# Reshaping a minibinder against ThiS

The target is the thiamine biosynthesis protein ThiS from Planctomycetota: MTMLRINGTDREFPAGIPHTLTELLEQLGINQATVVAEIDGKIVERQSFAQTRLSSGQAVELVRFVGGG

The starting design is a 94-residue minibinder: LIELFEKVVKAKSPEEAVSLVNQMYEDLKKKGEVTPENMAIVVVAMTKMIRKFPGDLDKMDSLLKAERMKNIFRKVVEQVKSNPGGPTTLEHNQ

Structure prediction before any mutation:
Amino acid sequence: MTMLRINGTDREFPAGIPHTLTELLEQLGINQATVVAEIDGKIVERQSFAQTRLSSGQAVELVRFVGGG
Amino acid sequence: LIELFEKVVKAKSPEEAVSLVNQMYEDLKKKGEVTPENMAIVVVAMTKMIRKFPGDLDKMDSLLKAERMKNIFRKVVEQVKSNPGGPTTLEHNQ
């Protein structure tokens, strides 16, 4: 009951899944300013990451973008 | 852009999914909104269709219209295969 599907692969969280998308990204070491996230068929707006609650068994798709100029 | 993304998620065939992805890119070009963040949304759409239609990768490559989209698609396919579970990275170096 402590698993998320991240980018097509199940990942276990023995201490419990992160409560929000922001917490997930911090645990993964991903800078939320450079990522696009999708949950349950919907793009999550970056300003909503801290208020986006996660449930066990959800599928999350993450794409990082590297701003190069 | 988001409206088309949601249609890709609901697409019932690889042909439909690619048609919508082609439209996403063309709409961004018309509006002058081809930015790294918007292209990352296009890449999310690509990962969703790749996972949904894994047996149709060659067909989807052939149906993508822009050469840039074909190149991005091929890199995304490679990343999905070589780094399962890791985030796909869109690089802006072309």

The site is mostly β-sheet. Target Val36, Ile43, Val63 and Phe65 form a hydrophobic surface, bordered by acidic Glu38 and Glu61 and basic Lys42 and Arg46. The binder lays its third helix across this surface, while its first helix sits by target Gly41 to Ile43. A binder loop then passes target Asn7 and Thr9 and leads into a strand that pairs with the backbone of target Leu62, Arg64 and Val66.

All structures and outcomes here are computed predictions, untested by experiment.

## Trial 1: K48N/T88V

K48N/T88V is predicted to improve binding and becomes the running best. In the third helix, Asn48 replaces the lysine's salt bridge to target Glu38 with a hydrogen bond. Val88 keeps the strand paired with target Arg64 but loses the backbone bond to Leu62. The contacts do not explain the gain, though valine's liking for strands may contribute.

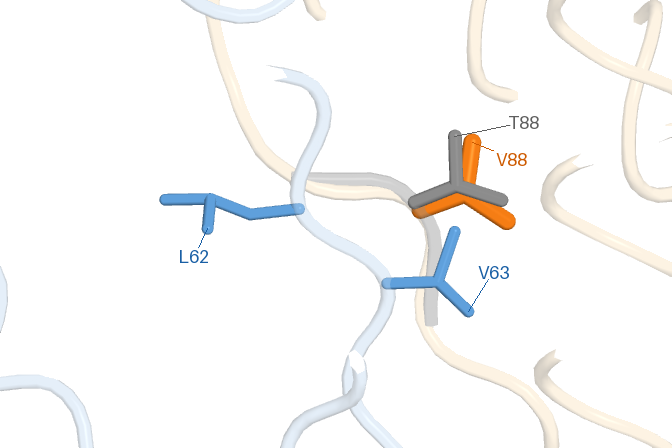
T88V beside target Leu62 and Val63, with the old side chain gray, the new one orange and target residues blue. Dashes in these pictures mark polar contacts in a single prediction; only those that persist from model to model count as bonds in the text.

## Trial 2: V43W/V44E

V43W/V44E is predicted to impair binding severely and is dropped. Both binder valines rest against target Val63, and Val44 also meets Val36, Glu38 and Glu61. The mutant cannot be placed reliably, so its contacts are unknown. Plausibly the tryptophan is too bulky, or the glutamate is repelled by the target's acids.

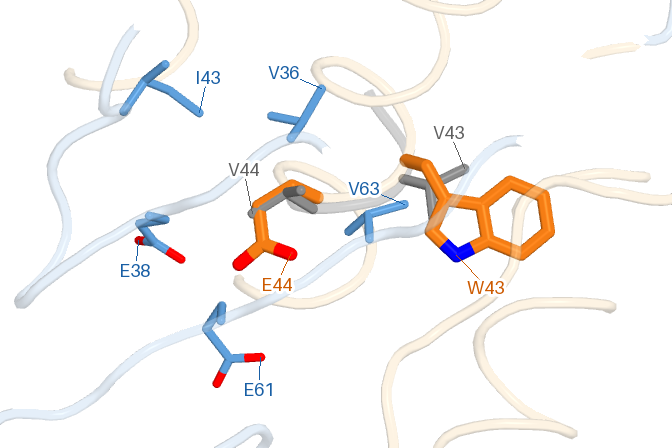
V43W/V44E with target Val36, Glu38, Ile43, Glu61 and Val63.

## Trial 3: P87A/L90F

P87A/L90F is a predicted gain and is carried forward. Ala87 lies against target Leu62 and Arg64 as the proline did, and Phe90 keeps the backbone bonds to Arg64 and Val66. Elsewhere, binder Glu6 regains a salt bridge to target Lys42. With the local contacts unchanged, the cause is unclear, although an aromatic ring may suit the strand near target Phe65.

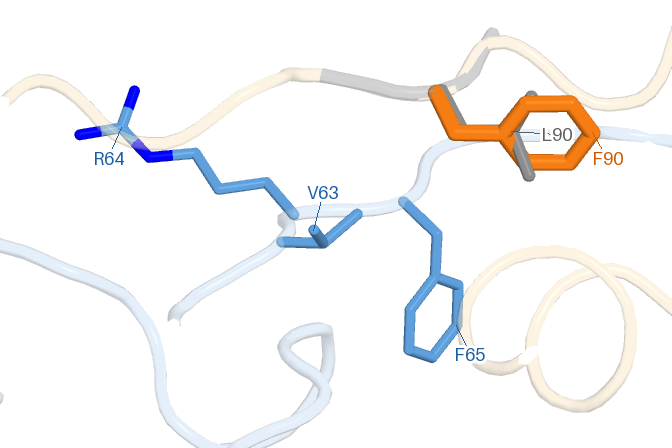
L90F alongside target Val63, Arg64 and Phe65.

## Trial 4: K12S/G85E/T89V/F90V

K12S/G85E/T89V/F90V is expected to be a much weaker binder and is set aside. Glu85 still touches target Thr9 but lacks the glycine's backbone hydrogen bonds to Asn7 and Thr9, and binder Val44 and Thr47 lose interactions with target Glu61. Position 12 stays off the interface, 89 stays marginal, and Val90 preserves the strand pairing. A disturbed loop or the missing ring could be responsible.

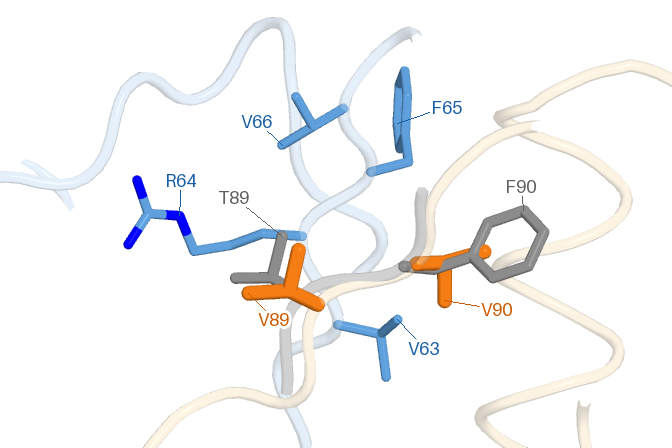
T89V/F90V opposite target Val63 to Val66.

## Trial 5: V44L/N48K/G86K/F90Y

V44L/N48K/G86K/F90Y is predicted to strengthen binding, making it the running best. Leu44 meets the same target residues as the valine, perhaps filling the space more fully. Lys48 restores the salt bridge to target Glu38 and reaches Glu61, while Tyr90 adds contact with Phe65. Lys86 gives up a backbone bond to target Asn7, and the binder's Glu6 salt bridge disappears. No single mutation can take the credit.

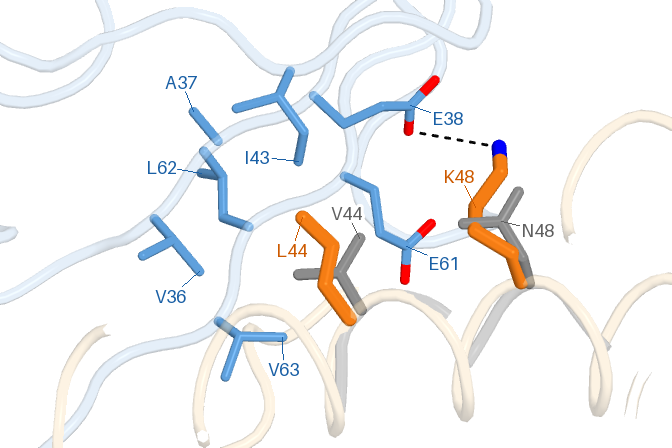
V44L/N48K among target Val36, Glu38, Ile43, Glu61 and Val63.

## Trial 6: L44A/Y90V

L44A/Y90V brings a large predicted loss, so the running best stands. Where leucine spans target Val36, Glu38, Glu61 and Val63, Ala44 only grazes Val63. Val90 holds its backbone bonds but no longer leans on target Phe65. Both mutations remove side-chain surface, suggesting that strand pairing cannot make up for poorer packing.

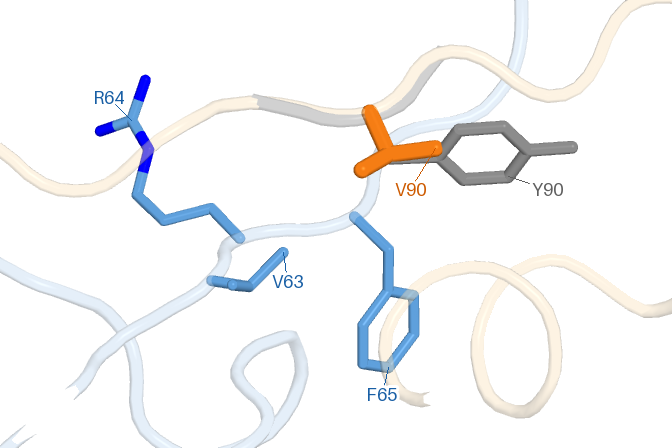
Y90V next to target Val63, Arg64 and Phe65.

## Trial 7: F5V/T89I

F5V/T89I is predicted to be harmless, but offers no gain and is not kept. In the first helix, Val5 retains contact with target Ile43 and loses Glu38. Ile89 has no hydroxyl and forfeits the threonine's hydrogen bond to target Arg64. Both interactions seem dispensable, unless a new contact between binder Leu44 and target Ile43 compensates.

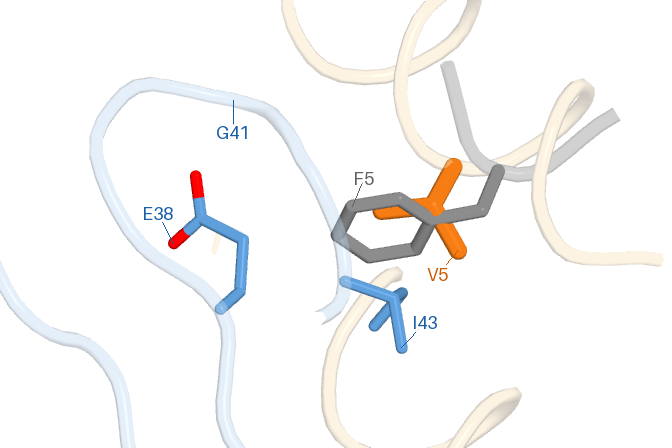
F5V near target Glu38, Gly41 and Ile43.

## Trial 8: V9S/R51L/K86N/A87H

V9S/R51L/K86N/A87H is predicted to weaken binding greatly and is discarded. Leu51 stays against target Asn7 and Gly8 but cannot reproduce the arginine's salt bridge to Glu61 or its hydrogen bond to the Asn7 backbone. Ser9 largely lets go of target Gly41. Asn86 bonds to target Asn7 and Arg11, and His87 reaches Ile30, without rescuing the design. Losing the arginine is a likely cause, though it is not isolated.

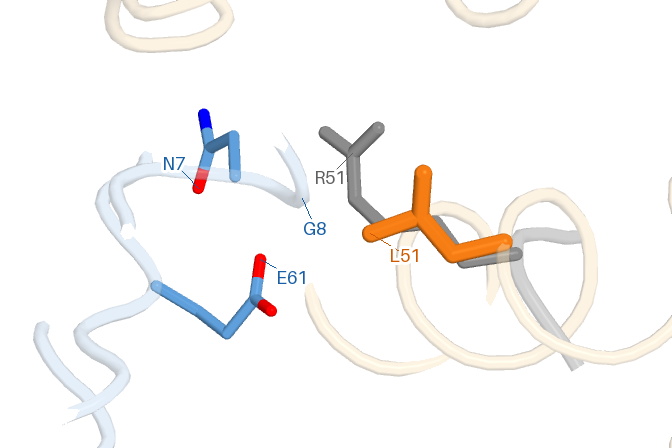
R51L with target Asn7, Gly8 and Glu61.

## Trial 9: G85D/A87D

G85D/A87D is predicted to be very harmful, and neither mutation survives. The backbone bond from position 85 moves from target Thr9 to Arg11, and Asp87 exchanges contact with Leu62 for a hydrogen bond to Asn7. Binder Thr47 also leaves target Glu61. The loop appears to shift, perhaps because it loses glycine's flexibility or because a carboxylate suits the target leucine poorly.

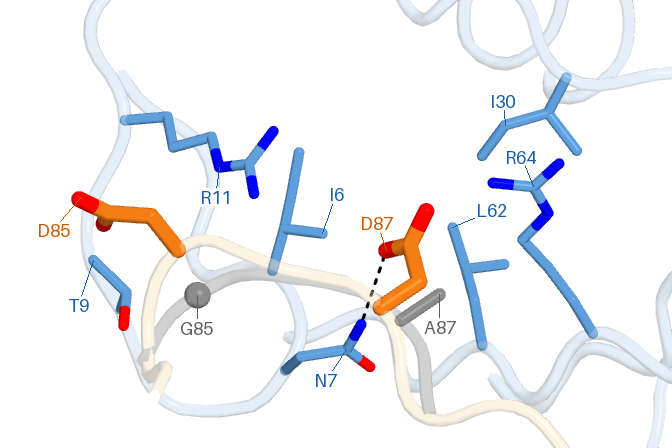
G85D/A87D amid target Asn7, Thr9, Arg11, Leu62 and Arg64.

## Trial 10: G85E/K86G/Y90V/N93P

G85E/K86G/Y90V/N93P gives a large predicted loss and is not adopted. Glu85 again lacks the backbone bond to target Thr9, although Gly86 recovers one to Asn7. Val90 still contacts target Phe65, and Pro93 merely brushes Val66 and Gly68. Binder Thr47 and Thr89 lose their hydrogen bonds to the target, so the damage may be spread across helix, loop and strand.

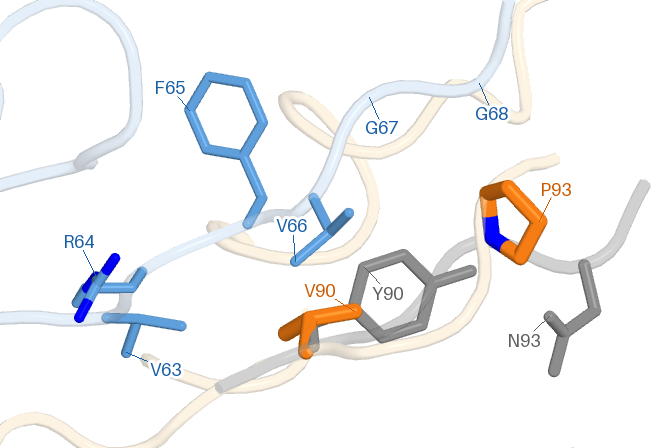
Y90V/N93P along target Val63 to Gly68.

## Trial 11: A40F/P84Y/G85L/A87H

A40F/P84Y/G85L/A87H is expected to be a far weaker binder, leaving the running best in place. Binder Ala40 tucks against target Val36 and Phe65, while Pro84, Gly85 and Ala87 run past Thr9, Leu62 and Arg64. Every replacement is larger, so crowding is a reasonable guess, but there is no dependable model of this complex to inspect.

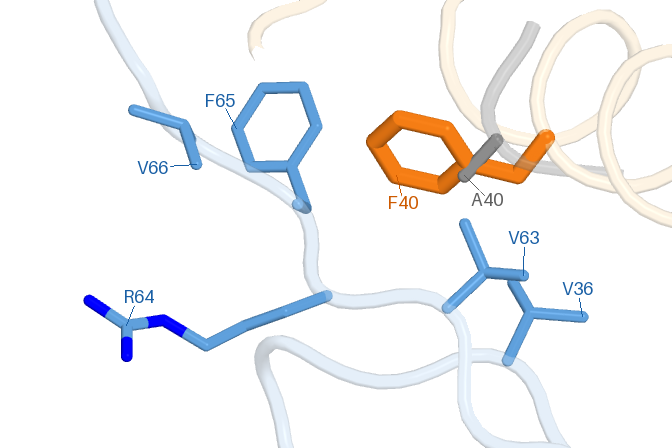
A40F with target Val36 and Val63 to Val66.

## Trial 12: V88Y/H92L

V88Y/H92L is predicted to impair binding sharply and is rejected. Tyr88 adds contacts with target Asn7 and Val63 and a backbone bond to Leu62. Leu92, however, loses the histidine's backbone pairing with target Val66 and its contact with Gly67, and binder Thr47 and Lys48 come away from target Glu61. The strand's end may fray, or the tyrosine may displace the helix.

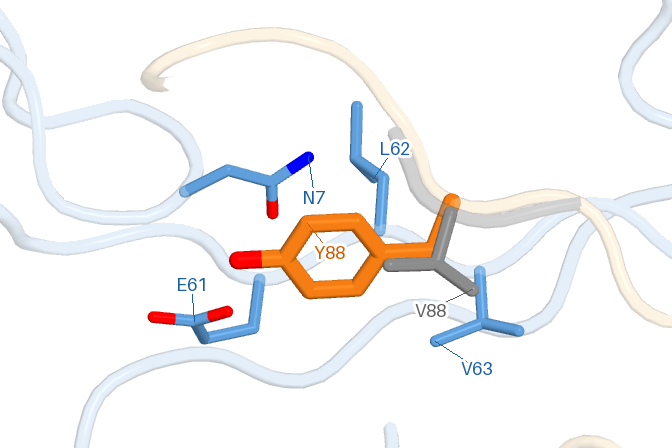
V88Y beside target Asn7, Glu61, Leu62 and Val63.

## Trial 13: E37L/A40L

With E37L/A40L, the predicted loss is large and the running best is unchanged. Leu37 cannot form the glutamate's salt bridge to target Arg46 and only skims Phe65. Leu40 reaches beyond the alanine's partners to target Val63 and Arg64, but binder Leu44 loses target Val36. The missing charge may matter, and extra bulk at 40 may wedge the helix out of position.

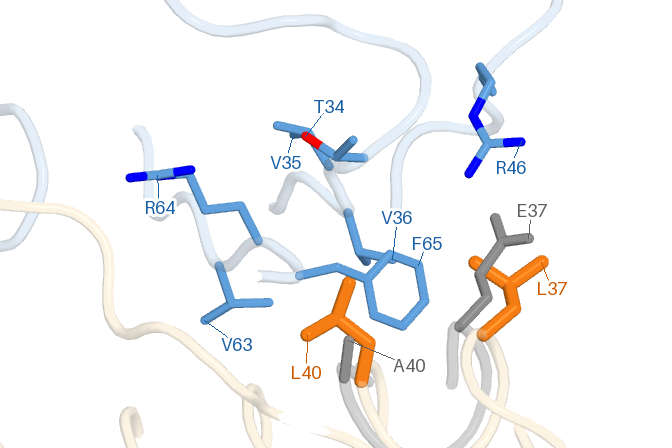
E37L/A40L facing target Val36, Arg46, Val63 and Phe65.

## Trial 14: E6Q/L44F

E6Q/L44F is predicted to weaken binding substantially and goes no further. Position 6 hardly engages the target before or after, so suspicion falls on Phe44. Its ring adds target Ala37, Ile43 and Leu62 to the leucine's partners, yet binder Val9 separates from target Gly41 and binder Thr47 from target Glu61. It probably overfills the space at its neighbours' expense.

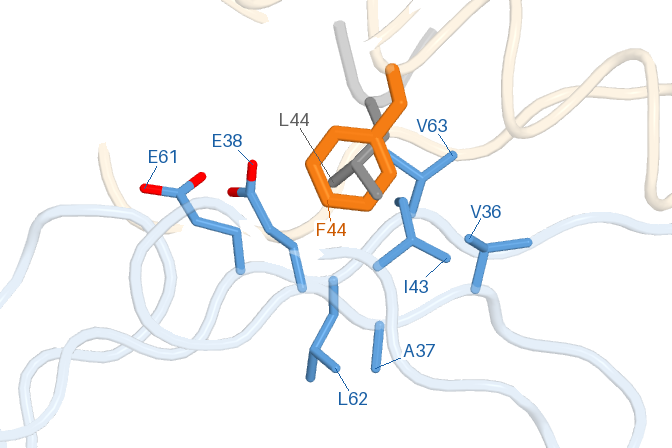
L44F among target Val36 to Glu38, Ile43 and Glu61 to Val63.

## Trial 15: T47V/H92F

T47V/H92F is predicted to leave binding about the same and is not retained. Val47 stays against target Glu61 without the threonine's hydrogen bond. Phe92 preserves the pairing with target Val66 and covers Gly68 as well as Gly67. Unless Phe92 is compensating, the Thr47 bond is expendable, and its loss in earlier trials may be a symptom of a shifted helix.

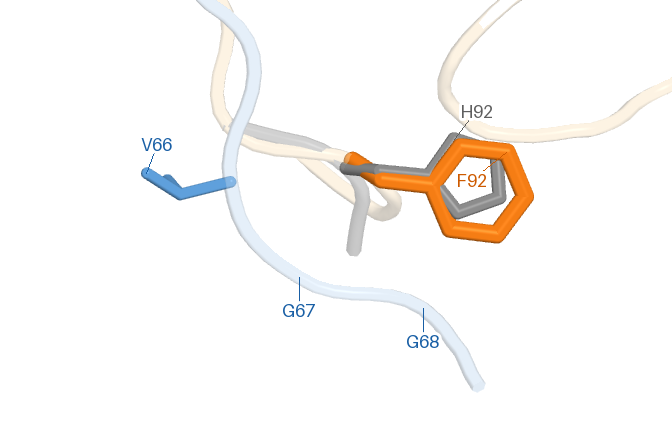
H92F against target Val66, Gly67 and Gly68.

## Trial 16: Y90V/H92L

Y90V/H92L is predicted to be strongly harmful and is dropped. Val90 keeps its backbone bonds and its contact with target Phe65, but Leu92 again loses the pairing with Val66 and the contact with Gly67. Binder Thr89 also stops hydrogen bonding to target Arg64. Flat rings may seat this strand better than branched aliphatic side chains do.

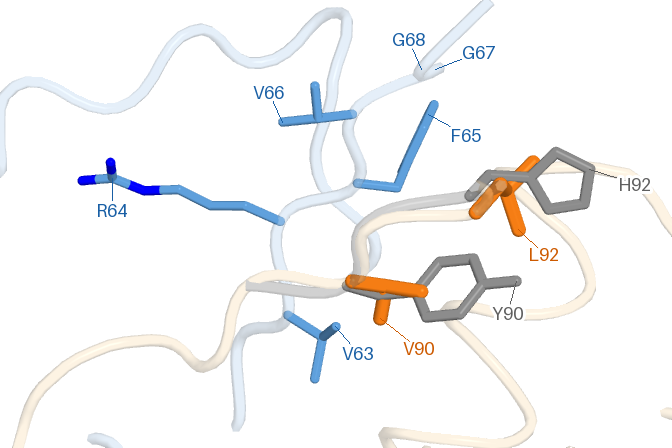
Y90V/H92L opposite target Val63 to Gly68.

## What ThiS wants from a binder

The best design overall comes from trial 5: LIELFEKVVKAKSPEEAVSLVNQMYEDLKKKGEVTPENMAIVVLAMTKMIRKFPGDLDKMDSLLKAERMKNIFRKVVEQVKSNPGKAVTYEHNQ

It carries V44L/G86K/P87A/T88V/L90Y relative to the start, with Lys48 restored. Its interface is confidently modelled, and it is expected to be a much stronger binder than the starting design.

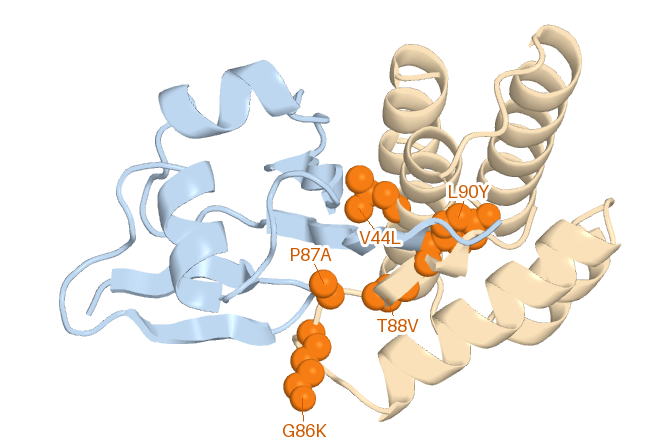
The final complex, with the target pale blue, the binder pale orange and side chains that differ from the start as orange spheres.

The predictions favor a third helix whose hydrophobic side chains are closely sized to the sheet: alanine at 40, valine at 43 and leucine at 44. Around them, they favor complementary charges, with binder Glu37 facing target Arg46, and binder Lys48 and Arg51 facing target Glu38 and Glu61, although asparagine also serves at 48.

In the binder's loop and strand, they favor Gly85, a small Ala87, backbone pairing with target Arg64 and Val66, tyrosine or phenylalanine at 90, and histidine or phenylalanine at 92. Positions 5, 47 and 89 appear more tolerant.

They disfavor bulk at 40 and 43, a tiny, aromatic or acidic residue at 44, removing the charge at 37 or 51, replacing Gly85, histidine or aspartate at 87, valine at 90 and leucine at 92. Each of these preferences is inferred from mutations made in combination. Across them, extra contacts seem to count for little when they unseat the existing helix or strand.